# Side-chain swaps in a minibinder for a molybdopterin synthase sulfur carrier subunit

The target was the molybdopterin synthase sulfur carrier subunit from an unclassified Candidatus Eisenbacteria organism, or possibly one domain of that protein.

Target sequence: MRITVLFFAQARERAGRPSLALELPDGSRVADARAAIARRYPALEALWPHLALAVDGVLVSGDATLHTDAELALLPPVSGG

Starting minibinder, 88 residues: GERRRRVFDLDEADATDPASIMRDLGIVIVRGPGQARIATPRPVVPIEFRPGMRVEVVFRYRRRGAPAELRLRLELDAATQTVRVTPQ

A model of the two together, with the target as the first chain:
Amino acid sequence: MRITVLFFAQARERAGRPSLALELPDGSRVADARAAIARRYPALEALWPHLALAVDGVLVSGDATLHTDAELALLPPVSGG
Amino acid sequence: GERRRRVFDLDEADATDPASIMRDLGIVIVRGPGQARIATPRPVVPIEFRPGMRVEVVFRYRRRGAPAELRLRLELDAATQTVRVTPQ
Repeated sequence: MRITVLFFAQARERAGRPSLALELPDGSRVADARAAIARRYPALEALWPHLALAVDGVLVSGDATLHTDAELALLPPVSGG
Repeated sequence: GERRRRVFDLDEADATDPASIMRDLGIVIVRGPGQARIATPRPVVPIEFRPGMRVEVVFRYRRRGAPAELRLRLELDAATQTVRVTPQ
């Protein structure tokens, strides 16, 4: 299955791109996508403990299941205002 | 009720429907319990909602060289604690 990864703010800067098309096995979870992204983008390493994750605009945990064409957003810590 | 307004300046979008405009501008509205985050290429802006609170979010951009706007109303449904997003 194919998903779209969206990078925002500091994550976008460190990834060097606004988005990534990511191929995953069917039935993959958010944690699986996280692992694949982390391998491709070492520059994100320090951000991972602080990133919030959302699927189709809803905050999720690593246990959430992904679906085909899901949009997975990587959201760095909310800085003041 | 309480009213707030948040204005963002973005680049270009050619689409005419709200979902496609947001996609062109790189915008995602992220919702969690009692909150929303307006994710743009820069910044990500949090909004904490109180019952009866209404937020107008205005994205200013250009379409085919001309100024354009997308206006959304965000409101908390107090019974469900979910944020509703309504194009204006």

All structures and binding outcomes here came from computation, not measurement.

The site on the target was largely nonpolar, including Phe8, Ala54, Leu59 and Leu75, with the charged Arg12 and Glu13 to one side. The binder covered it with its second, third and fourth strands and the loop joining the third to the fourth. Each variant made a single swap in the baseline, meaning the best design up to that point, and a swap was carried forward only if it improved predicted binding.

## The loop and the neighboring strands

The first variant put tyrosine in place of Pro41. This binder loop residue rested against the target's Arg12 and shared a backbone hydrogen bond with the target's Ala9. The sequence containing tyrosine was predicted to bind more loosely, so proline stayed. No reliable bound arrangement emerged, but proline's ring restricts the backbone and may have held the loop in shape for that hydrogen bond.

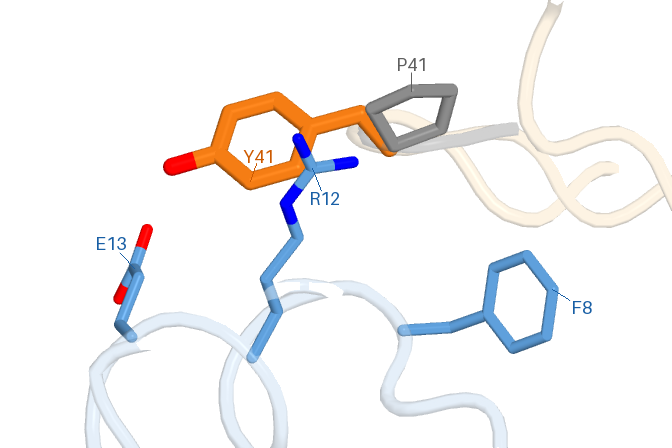
Tyrosine (orange) in place of binder Pro41 (gray), with target Phe8, Arg12 and Glu13 in blue. Here and below, any dashes link polar atoms that lie close in one sampled model; only those that persist from model to model count as bonds in the text.

Next came aspartate in place of Arg42, a loop residue that formed a salt bridge with the target's Glu13. Grafting this swap onto the baseline greatly improved its predicted grip, and the variant became the new baseline. Asp42 lay against the target's Ala9, and the bridge was gone. A short side chain may have suited this turn better, and exposed salt bridges often contribute little, although the contacts alone did not explain so large a gain.

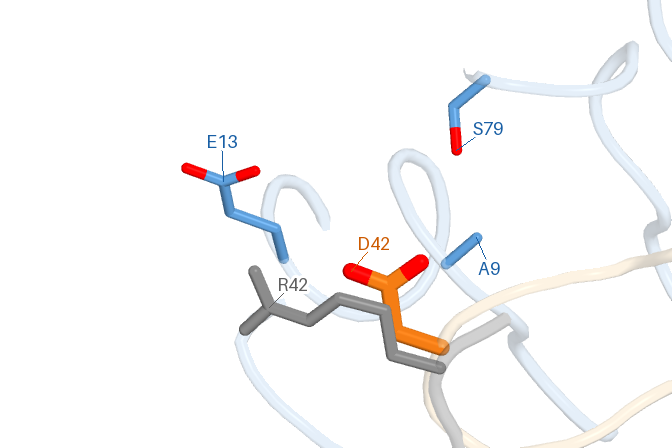
Aspartate in place of binder Arg42, with target Ala9, Glu13 and Ser79.

On the binder's third strand, glutamate was tried in place of Arg37, which only grazed the target's Ala52, Leu59 and Leu75. Against the baseline, the computed outcome was strongly negative for binding, and the swap was dropped. The complex could not be modelled with confidence. Glutamate's shorter chain probably held its charge too near these nonpolar residues, whereas arginine could reach toward water.

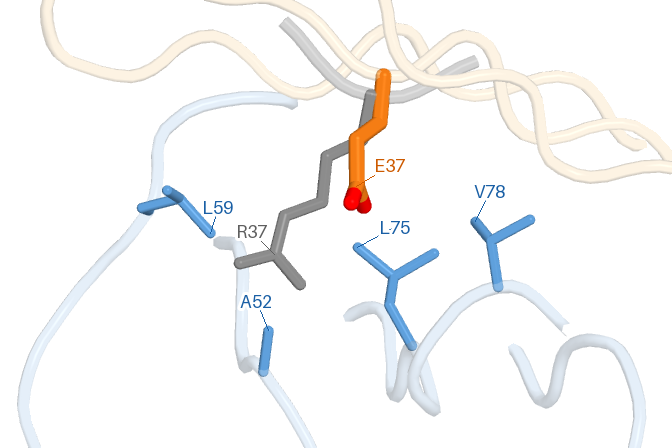
Glutamate in place of binder Arg37, with target Ala52, Leu59, Leu75 and Val78.

Back in the loop, phenylalanine went in place of Pro41, the partner of the target's Ala9 and Arg12. With this swap, the binder was predicted to hold the target far less firmly, and proline was kept. Its placement on the target was uncertain. Since phenylalanine is tyrosine without the hydroxyl, the shared problem was more likely bulk or the loss of proline's rigidity.

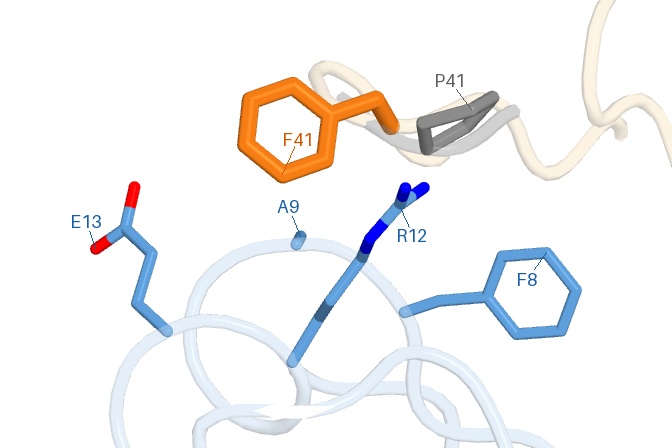
Phenylalanine in place of binder Pro41, with target Phe8, Ala9, Arg12 and Glu13.

The binder's second strand received aspartate in place of Gly32, which brushed the target's Leu59. Once the swap was made, modelled binding became much looser, so the baseline stood. There was no dependable structure to inspect. Glycine has no side chain, and adding one, especially with a charge, may have disturbed a close approach to the leucine.

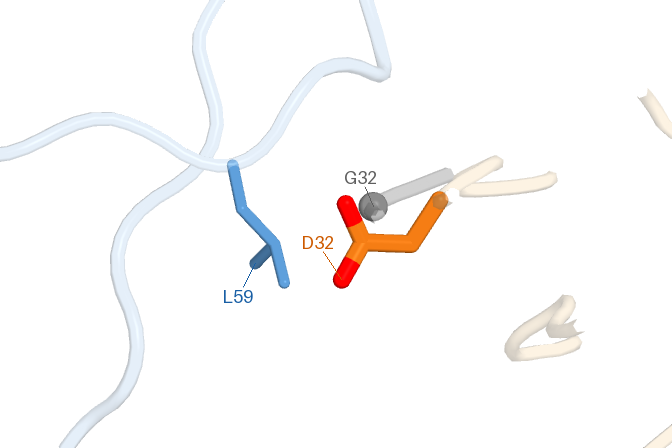
Aspartate in place of binder Gly32, with target Leu59.

## Around the target's Phe8 and Leu59

Aspartate was then tried in place of Ala39, a third-strand residue whose methyl group sat against the target's Phe8. The sequence containing it was predicted to bind far more loosely and was set aside. No clear binding mode was found. A likely cost was stripping water from a carboxylate beside a ring that offered no compensating charge.

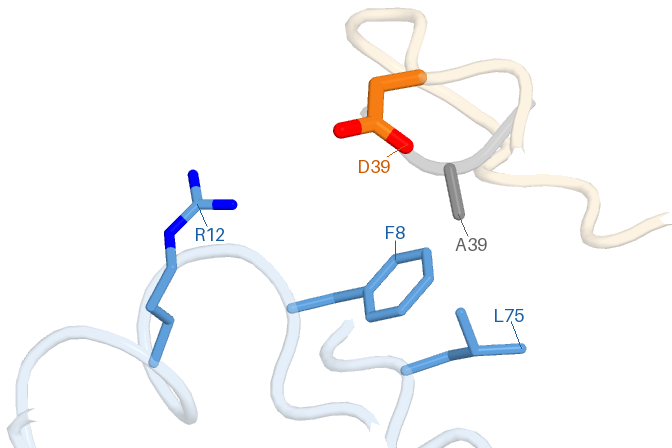
Aspartate in place of binder Ala39, with target Phe8, Arg12 and Leu75.

Methionine in place of Ala39 brought a long, flexible, nonpolar side chain to the same contact with the target's Phe8. Grafting it onto the baseline sharply loosened the predicted grip, and alanine stayed. The new contacts could not be trusted, but methionine usually pairs well with aromatic rings, so lack of room was a plausible cause.

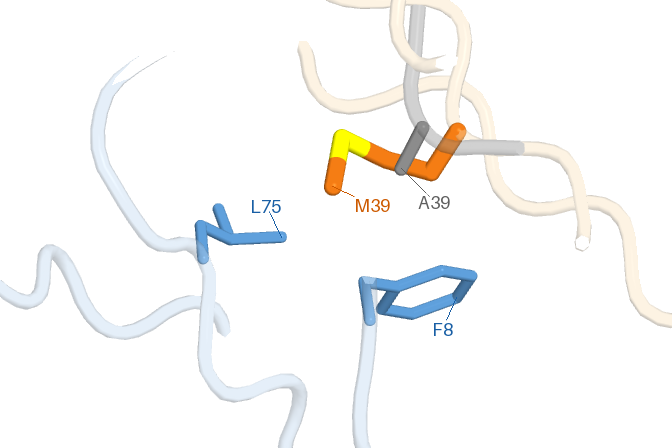
Methionine in place of binder Ala39, with target Phe8 and Leu75.

Another variant had glycine in place of Arg31, where the binder's second strand made backbone hydrogen bonds to the target's Gly57 and Leu59. The computed effect on binding was strongly negative relative to the baseline, and arginine was retained. The binder had no well-defined position on the target. Glycine can form the same backbone bonds, but its flexibility may have unsettled the strand that presented them.

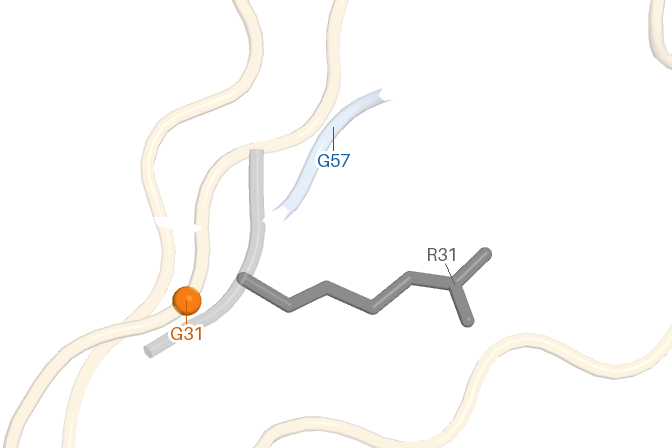
Glycine in place of binder Arg31, with target Gly57.

Valine in place of Ala39 added two methyl groups to the side chain touching the target's Phe8. With valine, the binder was expected to hold the target much less firmly, so the baseline was unchanged. Again the bound geometry was unresolved. Valine normally favors strands, which suggested that even modest branching took up too much space here.

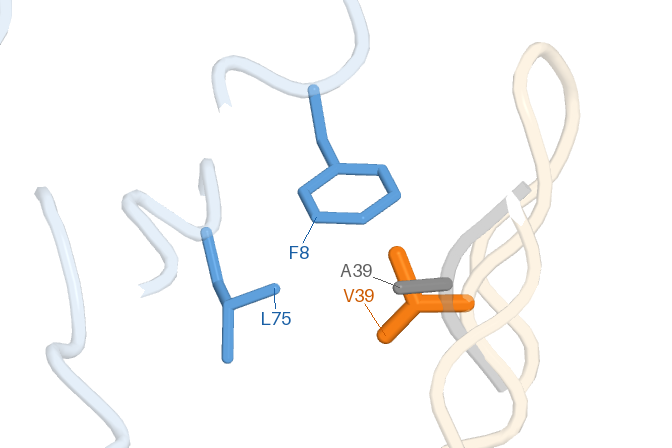
Valine in place of binder Ala39, with target Phe8 and Leu75.

Leucine was tried in place of Arg37, the third-strand residue in light contact with the target's Ala52, Leu59 and Leu75. Once it was introduced, the binder was predicted to bind about as before, and the baseline kept arginine. Leu37 settled against the target's Leu75. Its nonpolar character matched the patch, but that contact perhaps only made up for what arginine had supplied.

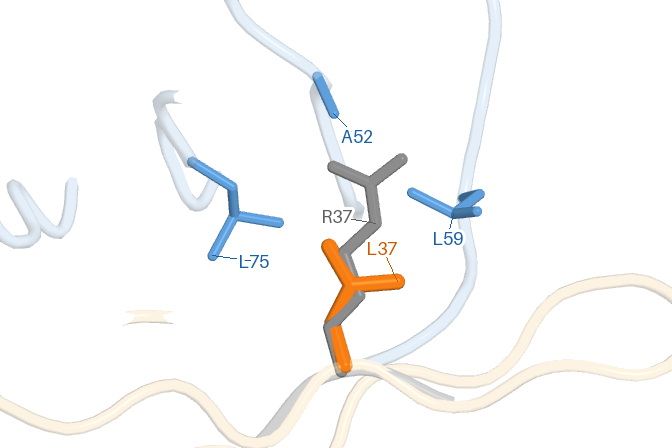
Leucine in place of binder Arg37, with target Ala52, Leu59 and Leu75.

## The loop and the first and third strands

Leucine also went in place of Pro41, which met the target's Arg12 and bonded to the backbone of its Ala9. The resulting sequence bound far more loosely in the prediction and was discarded. It gave no convincing complex. Aliphatic and aromatic replacements had now both lost ground, supporting the inference that the loop depended on proline's compact, constrained shape.

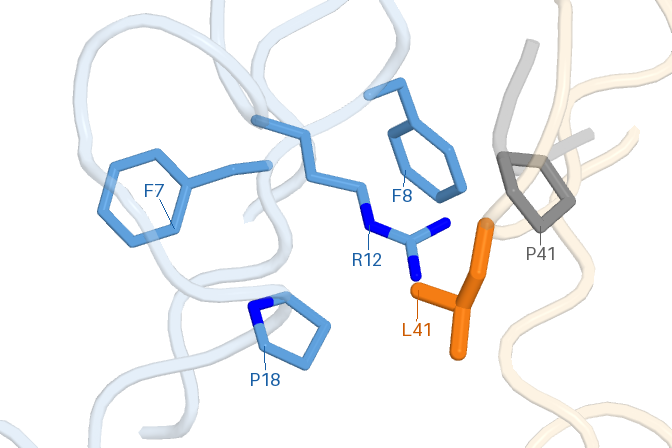
Leucine in place of binder Pro41, with target Phe7, Phe8, Arg12 and Pro18.

On the binder's first strand, valine was put in place of Arg6, which had no consistent contact with the target. Adding this swap to the baseline loosened its modelled grip, so arginine remained. Val6 made no lasting contact either, leaving the result unexplained by the interface. An indirect effect on the binder's fold or charge was possible.

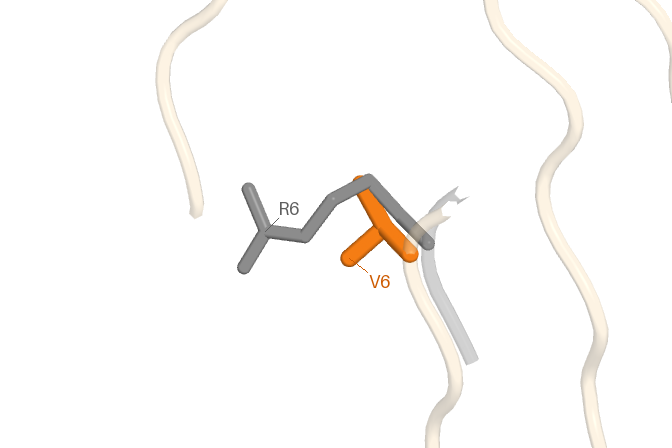
Valine in place of binder Arg6, with no target residue near enough to be drawn.

Tyrosine in place of Ala39 set an aromatic ring where a methyl group had met the target's Phe8. Compared with the baseline, the computed result was heavily negative for binding, and alanine was kept. No trustworthy arrangement was obtained. Charged, flexible, branched and aromatic replacements had all fared badly, and all were larger than alanine, making crowding the simplest reading.

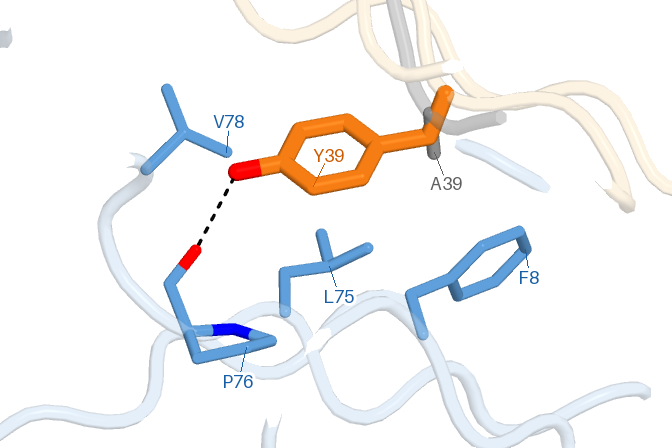
Tyrosine in place of binder Ala39, with target Phe8, Leu75, Pro76 and Val78.

## The second and third strands across the target's sheet

Arginine was tried in place of Val28, a second-strand residue that also leaned on the target's Phe8. With arginine, the binder was predicted to hold the target more firmly, and Arg28 joined Asp42 in the baseline. It kept the Phe8 contact, reached the target's Leu6 and formed a salt bridge with its Glu71. The hydrocarbon stretch of arginine probably took over valine's packing while the charged tip found a partner farther away.

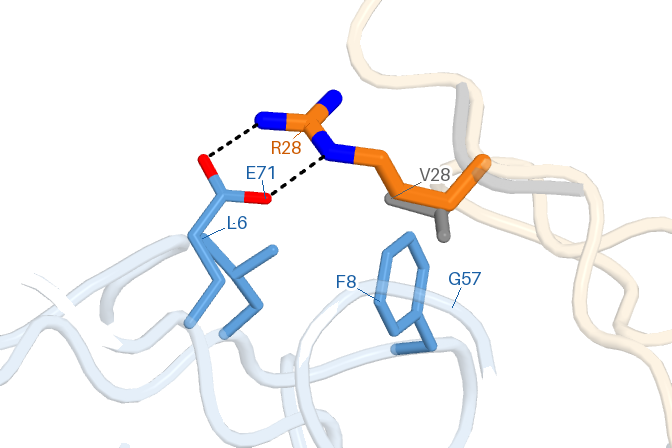
Arginine in place of binder Val28, with target Leu6, Phe8, Gly57 and Glu71.

Phenylalanine then went in place of Arg28, with its contacts to the target's Leu6, Phe8 and Glu71. After this swap, the binder was predicted to bind much more loosely, so arginine stayed. The model could not place it reliably. The ring could not form a salt bridge, but valine had managed without one, so a poor fit of the rigid side chain may also have mattered.

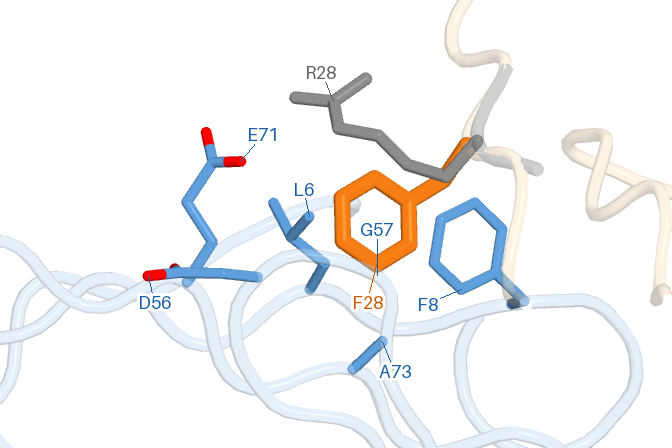
Phenylalanine in place of binder Arg28, with target residues including Leu6, Phe8, Asp56 and Glu71.

Alanine in place of Gly32 added a methyl group where the second strand skimmed the target's Leu59. The sequence containing alanine was expected to bind more loosely, and glycine was retained. Ala32 pressed against Leu59, but the binder's Gln35 lost its own contact with that residue. Together with the aspartate result, this suggested that a side chain here interfered with neighboring packing.

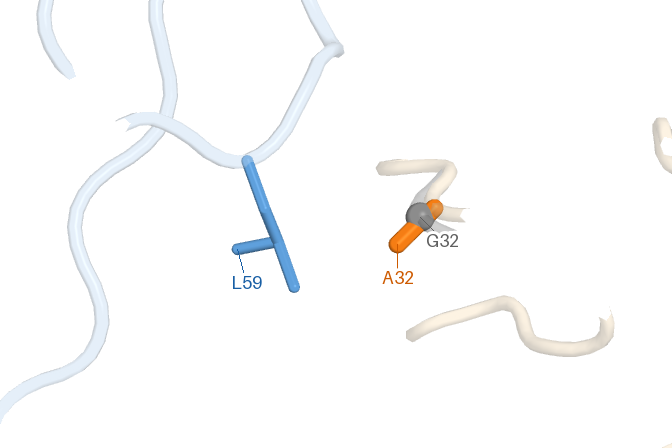
Alanine in place of binder Gly32, with target Leu59.

Leucine in place of Arg37 was tried again on the current baseline, where arginine still only brushed the target's Ala52, Leu59 and Leu75. Grafting it on improved the predicted grip, and the swap was carried forward. Leu37 nestled against both Leu59 and Leu75. On the binder's fourth strand, Val44 also gained contacts with the target's Pro76 and Pro77 and a backbone hydrogen bond to its Val78.

The same swap had made little difference earlier, and the two backgrounds differed only at position 28. Arg28 may have seated the binder so that leucine could fit more closely and draw the fourth strand in. A swap's value thus depended on the sequence around it.

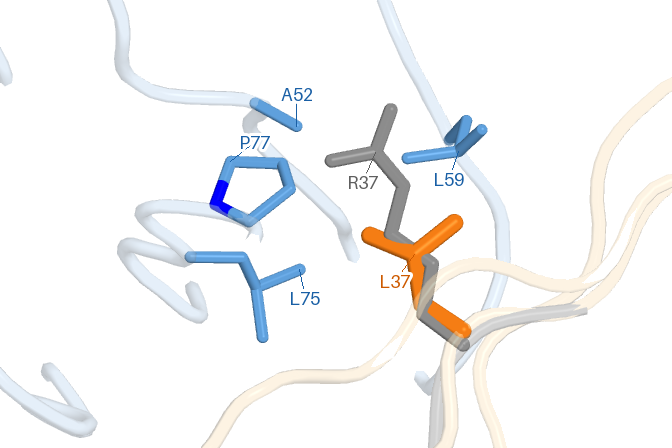
Leucine in place of binder Arg37, with target Ala52, Leu59, Leu75 and Pro77.

## The whole interface

The best design overall carried arginine in place of Val28, leucine in place of Arg37 and aspartate in place of Arg42. Its predicted binding was far better than that of the starting design.

Final sequence: GERRRRVFDLDEADATDPASIMRDLGIRIVRGPGQALIATPDPVVPIEFRPGMRVEVVFRYRRRGAPAELRLRLELDAATQTVRVTPQ

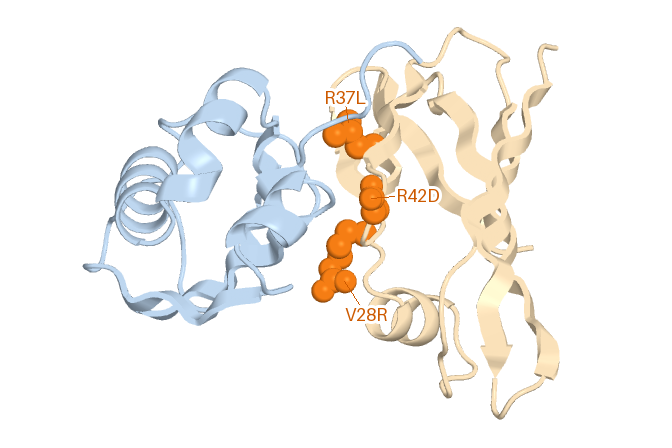
The final complex, with the target pale blue, the binder pale orange and the side chains changed from the start as orange spheres.

The predictions favored nonpolar cover for the target's Leu59 and Leu75, supplied by the binder's Val30 and, alongside Arg28, by Leu37, with Gln35 and Val44 adding contacts. Backbone hydrogen bonds from binder positions 31, 41 and 44 anchored this surface. Position 28 did best with a long, positive side chain that could cross the target's Leu6 and Phe8 to reach its Glu71, while position 42 did better with a short aspartate than with arginine.

Elsewhere, the predictions favored keeping the binder compact, with glycine at 32, alanine at 39 and proline at 41. They argued against larger side chains at those positions, and against phenylalanine at 28, glycine at 31, glutamate at 37 and, away from the interface, valine at 6.